Client: A phenylalanine sits on a strand at this site on the target, a carboxypeptidase regulatory-like domain-containing protein. How does my minibinder meet it?

Target sequence: MRRLFLLSGALALASCDAAADPFVCTEEFVMITVEVVDSAGRPVEGLSTQSVNERTGQPLAVAMGATDAPEAGVQGRYTVATDADARRLRVDGDPVAFTASGEGVRASARFVLADDGCHVVKEEGPDRVTATRG

Starting binder sequence: VKGFTIRYDEEKGDYTFRPGDDTEPLEAVFDTGGRRYSVRMDEEELTVYFNINGKDYVIPAEDDEELLAAFYAVLFLIYQLIKQ

Structure prediction before any mutation:
């Protein structure tokens, strides 16, 4: 009787099972945000925003601005992307262009966003963007 | 907030929303200090309905992913209005 062959078979099967469960972690909903400030560091509210995947040319999830609803940006914080976008992002990351605009005010930033198998992840990109007049 | 936990991760700069163990993310109602907010989603109509202090709003969506994004966008808006 060889102790080696029975234990080796069991260990190999157990190792294969550990990698196969990304959809179990979808109970949480992740939202990537950014703060937009003016040159004095004060939050800028009321901007219209868009995030575009530069690899595909497709906009990320629809913002609330398609109705009479107020556009958010309370305390200058805006949504860049959410878990609704994750399945259209590569594991290695996609370049995403964020823009915000209003009356004579613009802000922009570039992010690298990825799908980690469960959620959207910000791999690169600022926490804060300074708006400019223009 | 009934049925949801909202957490900010300062290191990553993101927000995480978690429904309660027995809560499905179809509706949330908030009533604080005489201010009233509500949001619900209708999966059959692919539409989010929400109310801010008595005024009704509607966000139509093209698919389930857009619907969910719109629902949580409104939930986040309500959270920010309450926290101000």
């Amino acid at each position: 009787m060889r102790r080696l062959f029975l234990l080796s078979g069991a260990l190999a099967l157990a190792s294969c099972d550990a990698a196969a469960d990304p959809f179990v972690c979808t109970e949480e909903f992740v939202m990537i945000t950014v703060e937009v400030v003016d040159s004095a560091g004060r939050p800028v509210e009321g901007l219209s925003t868009q995030s575009v995947n530069e690899r595909t040319g497709q906009p990320l999830a629809v913002a609330m601005g398609a109705t009479d609803a107020p556009e958010a940006g309370v305390q200058g914080r805006y949504t860049v992307a959410t878990d609704a976008d994750a399945r259209r992002l590569r594991v290695d990351g996609d370049p995403v262009a964020f823009t915000a605009s209003g009356e004579g005010v613009r802000a922009s930033a570039r992010f690298v966003l990825a799908d980690d198998g469960c959620h959207v992840v910000k791999e690169e990109g600022p926490d804060r963007v300074t708006a400019t007049r223009g | 907030v009934k049925g949801f936990t909202i957490r900010y991760d300062e290191e990553k700069g993101d927000y995480t929303f978690r429904p309660g163990d027995d809560t499905e993310p179809l509706e949330a109602v908030f009533d604080t200090g005489g201010r009233r907010y509500s949001v619900r989603m209708d999966e059959e109509e692919l539409t989010v309905y929400f109310n801010i202090n008595g005024k009704d709003y509607v966000i139509p969506a093209e698919d389930d992913e857009e619907l969910l994004a719109a629902f949580y966008a409104v939930l986040f808006l309500i959270y920010q209005l309450i926290k101000q």

Consultant: That is the target's Phe29. The binder's second strand pairs with the backbone there and at Met31, while its helix lies across both side chains. All structures and binding effects here are computed estimates, untested by experiment.

Client: I'm tempted to drop the binder mutation glutamine 80 to leucine from the panel. Would that mean missing a better binder?

Consultant: No, it is predicted to bind about the same, so Gln80 stays. Late in the helix, glutamine touches the target's Val74 and hydrogen-bonds to its backbone. Leucine keeps only the packing, which may make up for the bond.

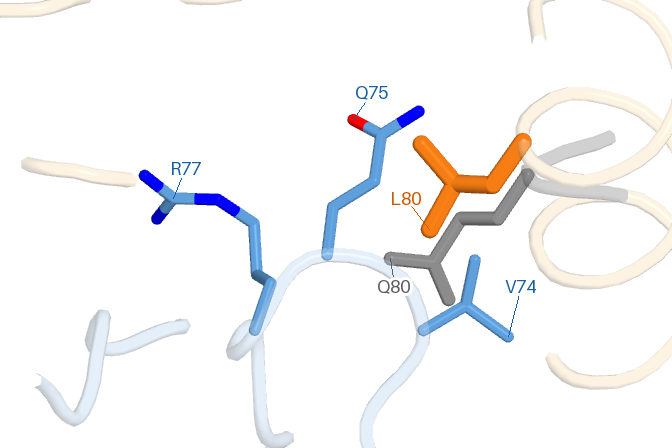
Glutamine 80 to leucine near the target's Val74, Gln75 and Arg77, with the old side chain gray, the new one orange and target residues blue. Each close-up shows one of several predicted models, with close polar atoms joined by dashes; the text goes by what most predictions agree on, which may be fewer bonds.

Client: Can aspartate 14 to isoleucine be regarded as beneficial for engaging the target?

Consultant: Yes, it is predicted to help, and it becomes the current lead. Aspartate on the pairing strand rests against the target's Val30 and Ile32. Isoleucine touches only Ile32 here, but a nonpolar, strand-favoring residue probably suits that greasy surface better than a charge.

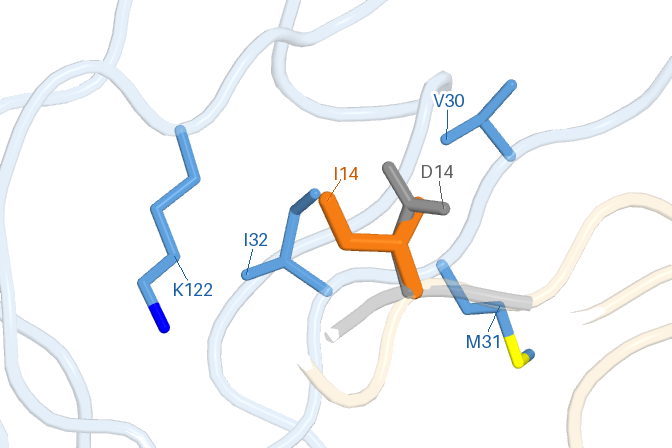
Aspartate 14 to isoleucine beside the target's Val30, Met31, Ile32 and Lys122.

Client: Does binding get worse or better with glutamate 66 to isoleucine?

Consultant: Better, the prediction says, so it joins the current lead. This helix glutamate has no lasting contact, and isoleucine just grazes the target's Ala61. The binder's Phe17 also gains packing against the target's Phe29, so the benefit may be partly indirect.

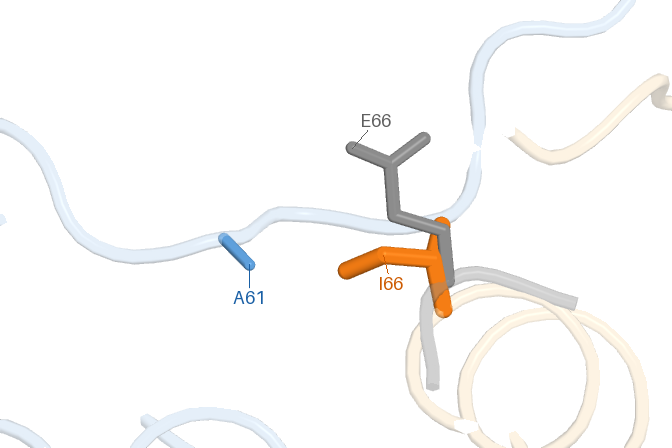
Glutamate 66 to isoleucine with the target's Ala61.

Client: Would aspartate 64 to proline with alanine 73 to glutamate hurt the binder's grip?

Consultant: No, the pair is expected to improve it, and both carry forward. Position 64 stays clear of the target either way. In mid-helix, Ala73 only brushes the target, whereas glutamate lies against Met31, Val62, Ala63 and Met64 and hydrogen-bonds to the backbone of the last two. That looks like the source of the gain, though this trial cannot separate the mutations.

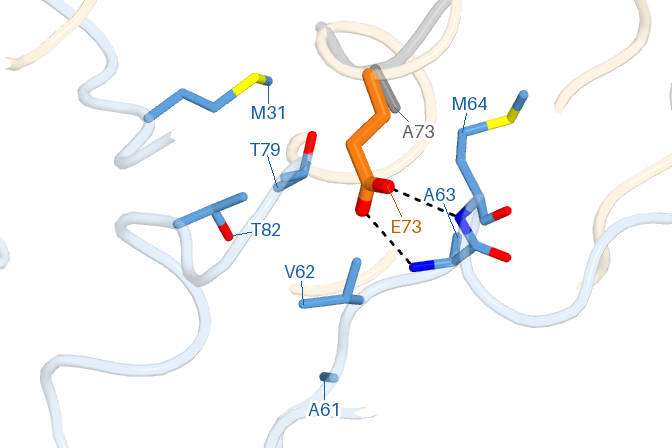
Alanine 73 to glutamate among the target's Met31, Ala61 to Met64, Thr79 and Thr82.

Client: Would I miss a better binder by dropping isoleucine 59 to phenylalanine with glutamate 73 to tryptophan?

Consultant: No, drop them; predicted binding declines. The binder shifts, and strand position 59 trades the target's Ala63 for Gly65. Tryptophan loses glutamate's hydrogen bonds and only skims the target's Met31, Val62 and Thr79. Either bulky ring could be responsible.

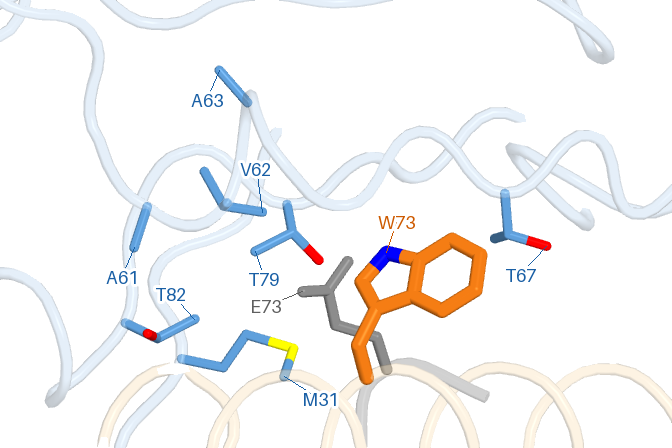
Glutamate 73 to tryptophan near the target's Met31, Ala61 to Ala63, Thr67, Thr79 and Thr82.

Client: Can glutamate 65 to aspartate be counted as beneficial?

Consultant: No, it is predicted to be inconsequential, and Glu65 stays. Early in the helix, glutamate rests on the target's Arg87 and forms a salt bridge with it. The shorter aspartate keeps the bridge, which seems to suffice.

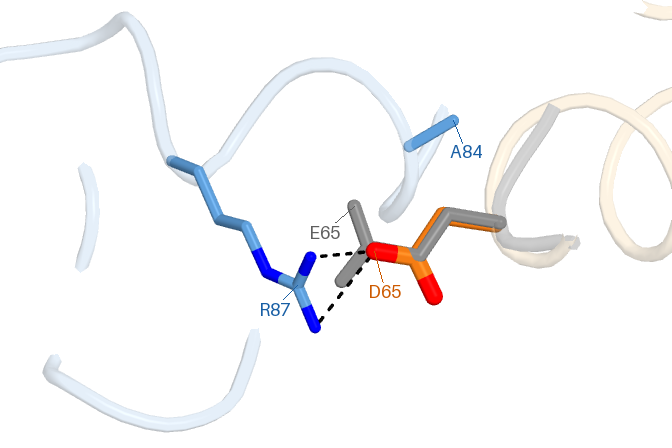
Glutamate 65 to aspartate beside the target's Ala84 and Arg87.

Client: Is binding worse or better with proline 19 to arginine plus threonine 23 to serine?

Consultant: Better, most likely, and both enter the current lead. Pro19, on the pairing strand, grazes the target's Glu27, but arginine makes no stable contact, nor does either residue at loop position 23. The binder's Ile14 gains packing on the target's Ile32, while its Asp22 comes near the like-charged Glu27. These contacts don't clearly explain the gain.

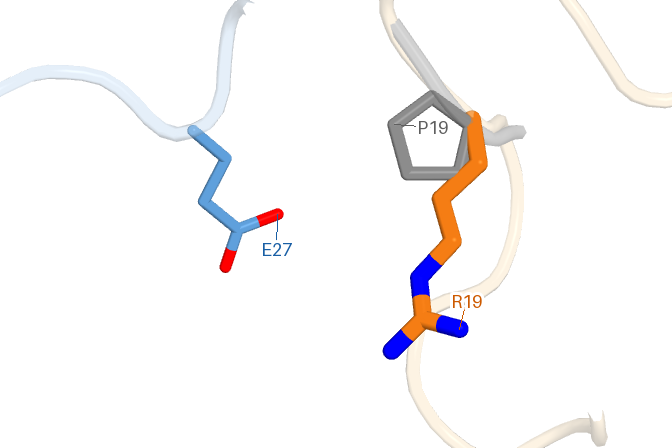
Proline 19 to arginine with the target's Glu27.

Client: Would turning glutamate 73 to alanine again hurt the grip?

Consultant: Yes, it should weaken binding, so Glu73 stays. Alanine touches only the target's Met64, giving up the wider packing and both hydrogen bonds. This trial isolates the glutamate, and suggests that its reach and its ability to accept bonds from the target's backbone matter.

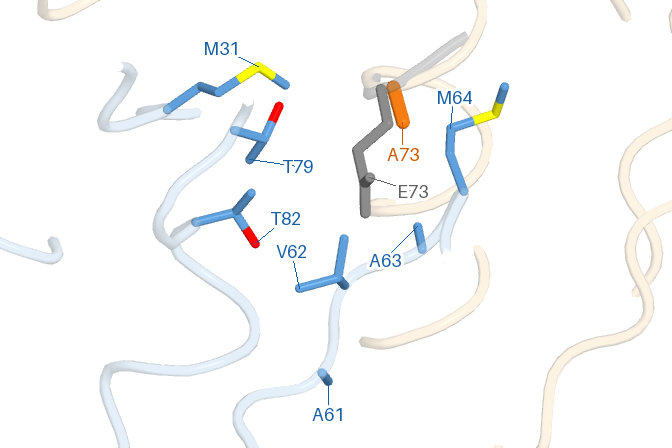
Glutamate 73 to alanine among the target's Met31, Ala61 to Met64, Thr79 and Thr82.

Client: I'm inclined to drop phenylalanine 17 to leucine. Would I lose a better binder?

Consultant: No, drop it; predicted binding falls sharply. Leucine keeps the strand pairing and still touches the target's Phe29 and Met31. However, the binder's Leu68, Glu73 and Phe76 lose contact with the target's Phe29, Met31 and Arg77, respectively. The phenyl ring may fill this space in a way that seats the helix too.

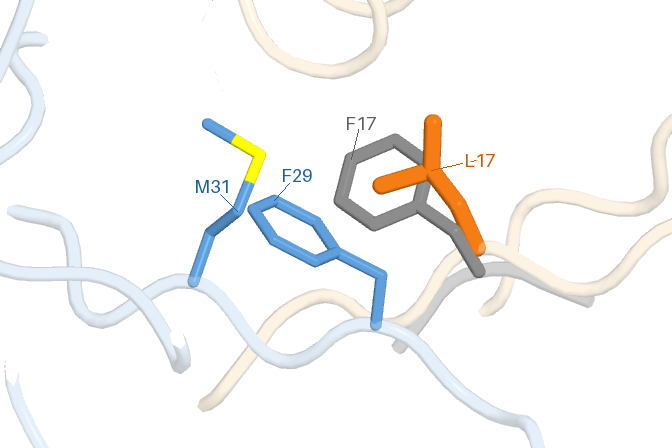
Phenylalanine 17 to leucine against the target's Phe29 and Met31.

Client: Can isoleucine 66 to methionine with glutamine 80 to alanine be regarded as beneficial?

Consultant: No, the pair is predicted to be strongly detrimental and is set aside. Methionine meets the target's Ala61 as isoleucine does. Alanine still touches the target's Val74 but loses the hydrogen bond. Since leucine loses that bond harmlessly, the cause may instead be alanine's small size, the methionine, or both.

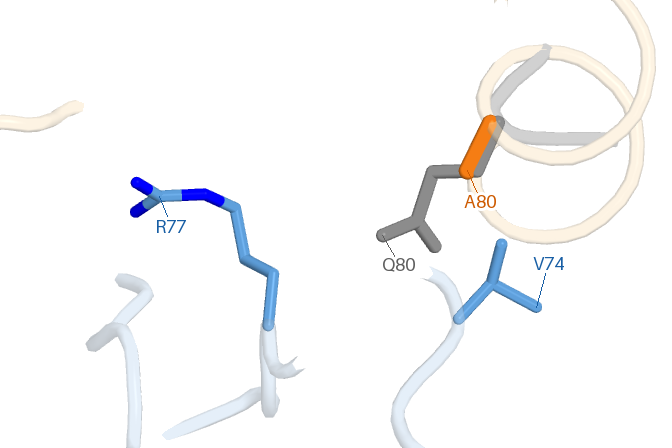
Glutamine 80 to alanine near the target's Val74 and Arg77.

Client: Can you tell me whether lysine 83 to valine makes binding worse or better?

Consultant: Worse, most likely, so Lys83 stays. At the helix's far end, lysine brushes the target's Gln75, and valine makes no lasting contact. So small a loss explains little; valine's poor fit to helices may contribute.

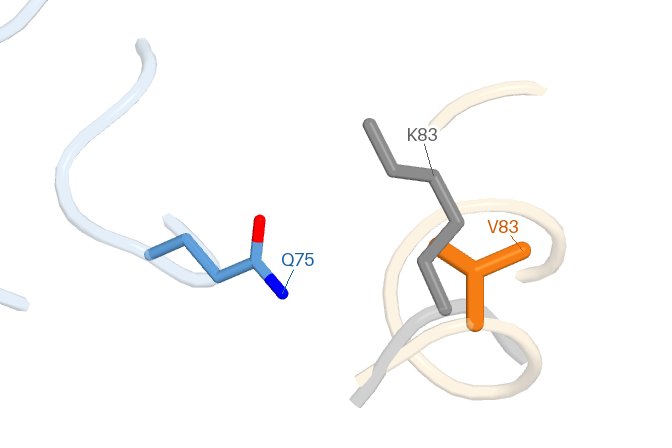
Lysine 83 to valine with the target's Gln75.

Client: Would isoleucine 59 to phenylalanine with glutamate 65 to aspartate hurt the grip?

Consultant: Yes, binding is expected to weaken, and neither is kept. Phenylalanine settles on the target's Ala63, which isoleucine only skims. Aspartate now loses the salt bridge to the target's Arg87 and merely grazes Ala84 and Arg88. Aspartate alone is neutral in an earlier lead, so suspicion falls on phenylalanine or the combination.

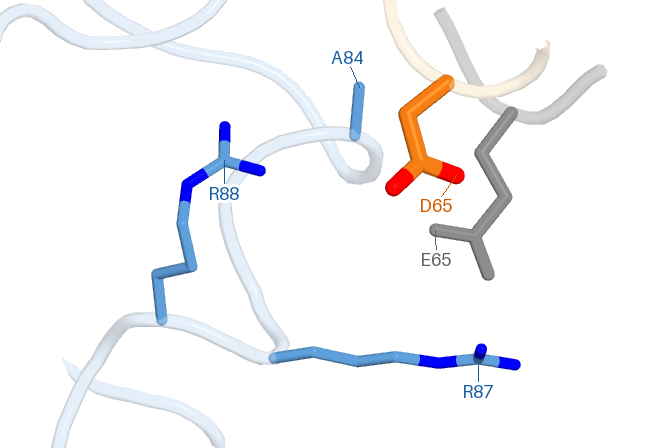
Glutamate 65 to aspartate near the target's Ala84, Arg87 and Arg88.

Client: If I drop phenylalanine 17 to tyrosine, do I miss a better binder?

Consultant: No, leave it out; predicted binding is far worse. Tyrosine holds neither the backbone bond to the target's Phe29 nor the packing on Phe29 and Met31. Its added hydroxyl is probably unwelcome in this snug, nonpolar spot. Together with the leucine result, that suggests a need for phenylalanine's particular shape.

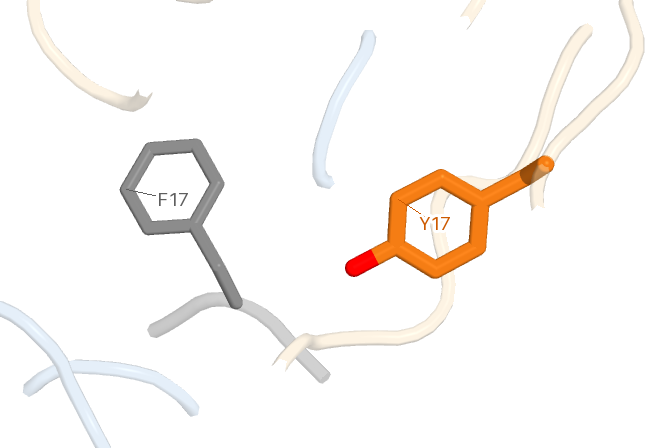
Phenylalanine 17 to tyrosine, with the old binder laid onto the new pose and no target residue near enough to draw.

Client: Is alanine 69 to histidine beneficial for engagement?

Consultant: No, it is computed to be very detrimental, so Ala69 stays. This helix alanine lies against the target's Phe29. Histidine instead reaches the target's Ala61, Thr82 and Ala84, hydrogen-bonding to Thr82, while the binder's Glu73 loses its hold on the target's Met31, Val62 and Ala63 backbone. The larger side chain probably pushes the helix out of place.

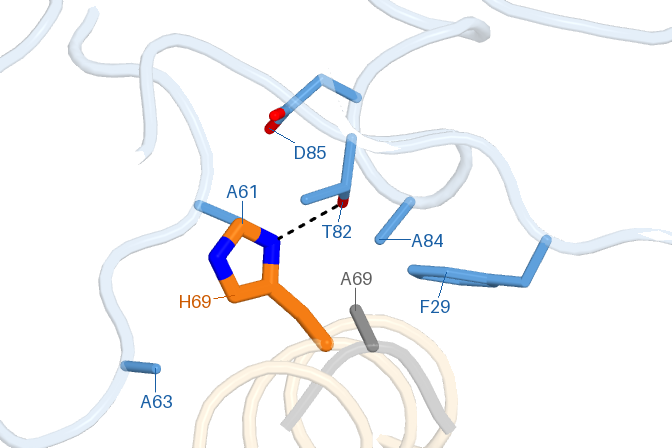
Alanine 69 to histidine among the target's Phe29, Ala61, Ala63, Thr82, Ala84 and Asp85.

Client: Does binding get worse or better with isoleucine 59 to tyrosine plus tyrosine 72 to alanine?

Consultant: Much worse, by the prediction, so the current lead stands. Tyr59 rests more fully on the target's Ala63 than isoleucine does. On the helix, Ala72 still touches the target's Phe29, but without a ring to cover it. The binder's Tyr15 also loses the target's Thr33 and Arg77. Either mutation could be the cause.

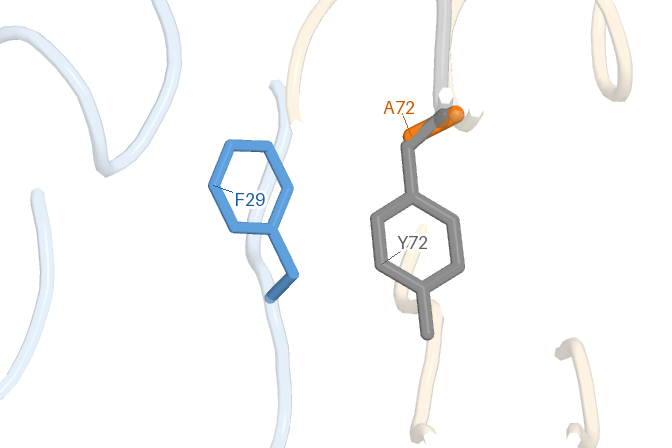
Tyrosine 72 to alanine beside the target's Phe29.

Client: Would proline 60 to arginine with tyrosine 72 to phenylalanine hurt the grip?

Consultant: Yes, it is expected to weaken greatly, and both are set aside. Strand position 60 has no stable contact before or after, and phenylalanine meets the target's Phe29 as tyrosine does. The binder's Tyr57 and Leu68 lose contact with the target's Ala69 and Phe29, respectively. Proline may shape the binder, or the hydroxyl may matter; the contacts don't settle it.

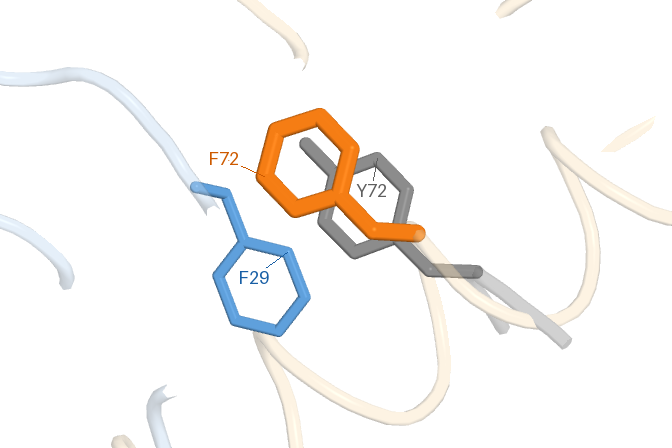
Tyrosine 72 to phenylalanine beside the target's Phe29.

Client: I'm tempted to drop phenylalanine 76 to leucine. Would that cost me a better binder?

Consultant: No, drop it; modeled binding declines. From the helix, phenylalanine spans the target's Met31, Thr33 and Arg77. Leucine just brushes the first two, and the binder's Gln80 loses its hydrogen bond to the target's Val74. The broad ring probably fills this patch better.

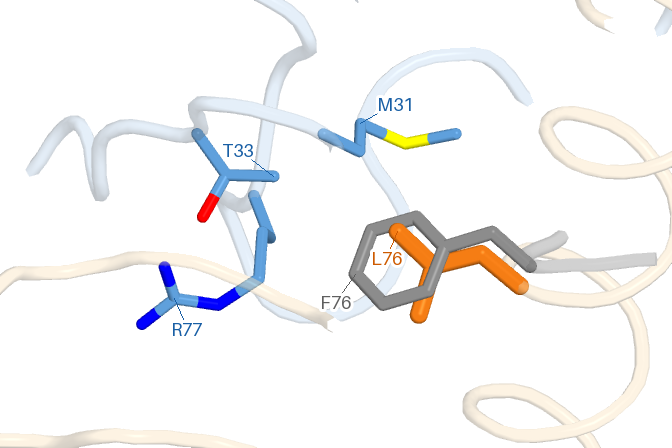
Phenylalanine 76 to leucine near the target's Met31, Thr33 and Arg77.

Client: Which design comes out best overall?

Consultant: The current lead, carrying Ile14, Arg19, Ser23, Pro64, Ile66 and Glu73. It is predicted to bind far better than the starting design, with a confidently modeled interface.

Final binder sequence: VKGFTIRYDEEKGIYTFRRGDDSEPLEAVFDTGGRRYSVRMDEEELTVYFNINGKDYVIPAEDPEILLAAFYEVLFLIYQLIKQ

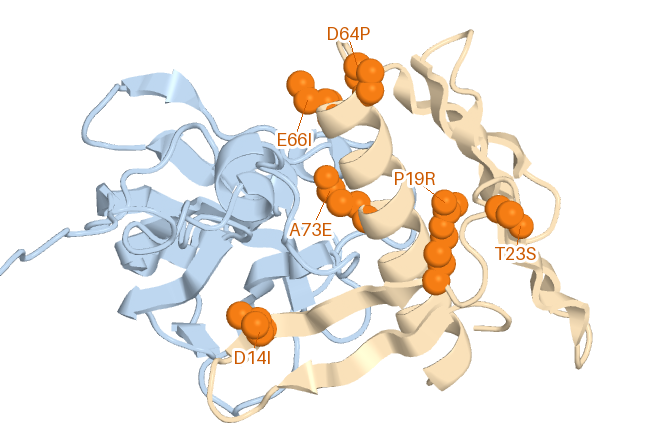
The whole final complex, with the target pale blue, the binder pale orange and side chains that differ from the start as orange spheres.

Client: So what does this target want from a binder?

Consultant: The predictions favor a strand paired with the target's Phe29 and Met31, and a helix fitted closely over them. On the binder, they favor phenylalanine at 17 and 76, a small alanine at 69, and glutamate at 73 to bond with the target's backbone at Ala63 and Met64. Isoleucine beats an acid at 14 and 66. Taken singly, either acid serves at 65, facing the target's Arg87, and glutamine or leucine serves at 80.

They argue against leucine or tyrosine at 17, histidine at 69, alanine at 73, leucine at 76 and valine at 83. Aromatic rings at 59 and replacements for Tyr72 also fare poorly, though only alongside other mutations, so that warning is less certain.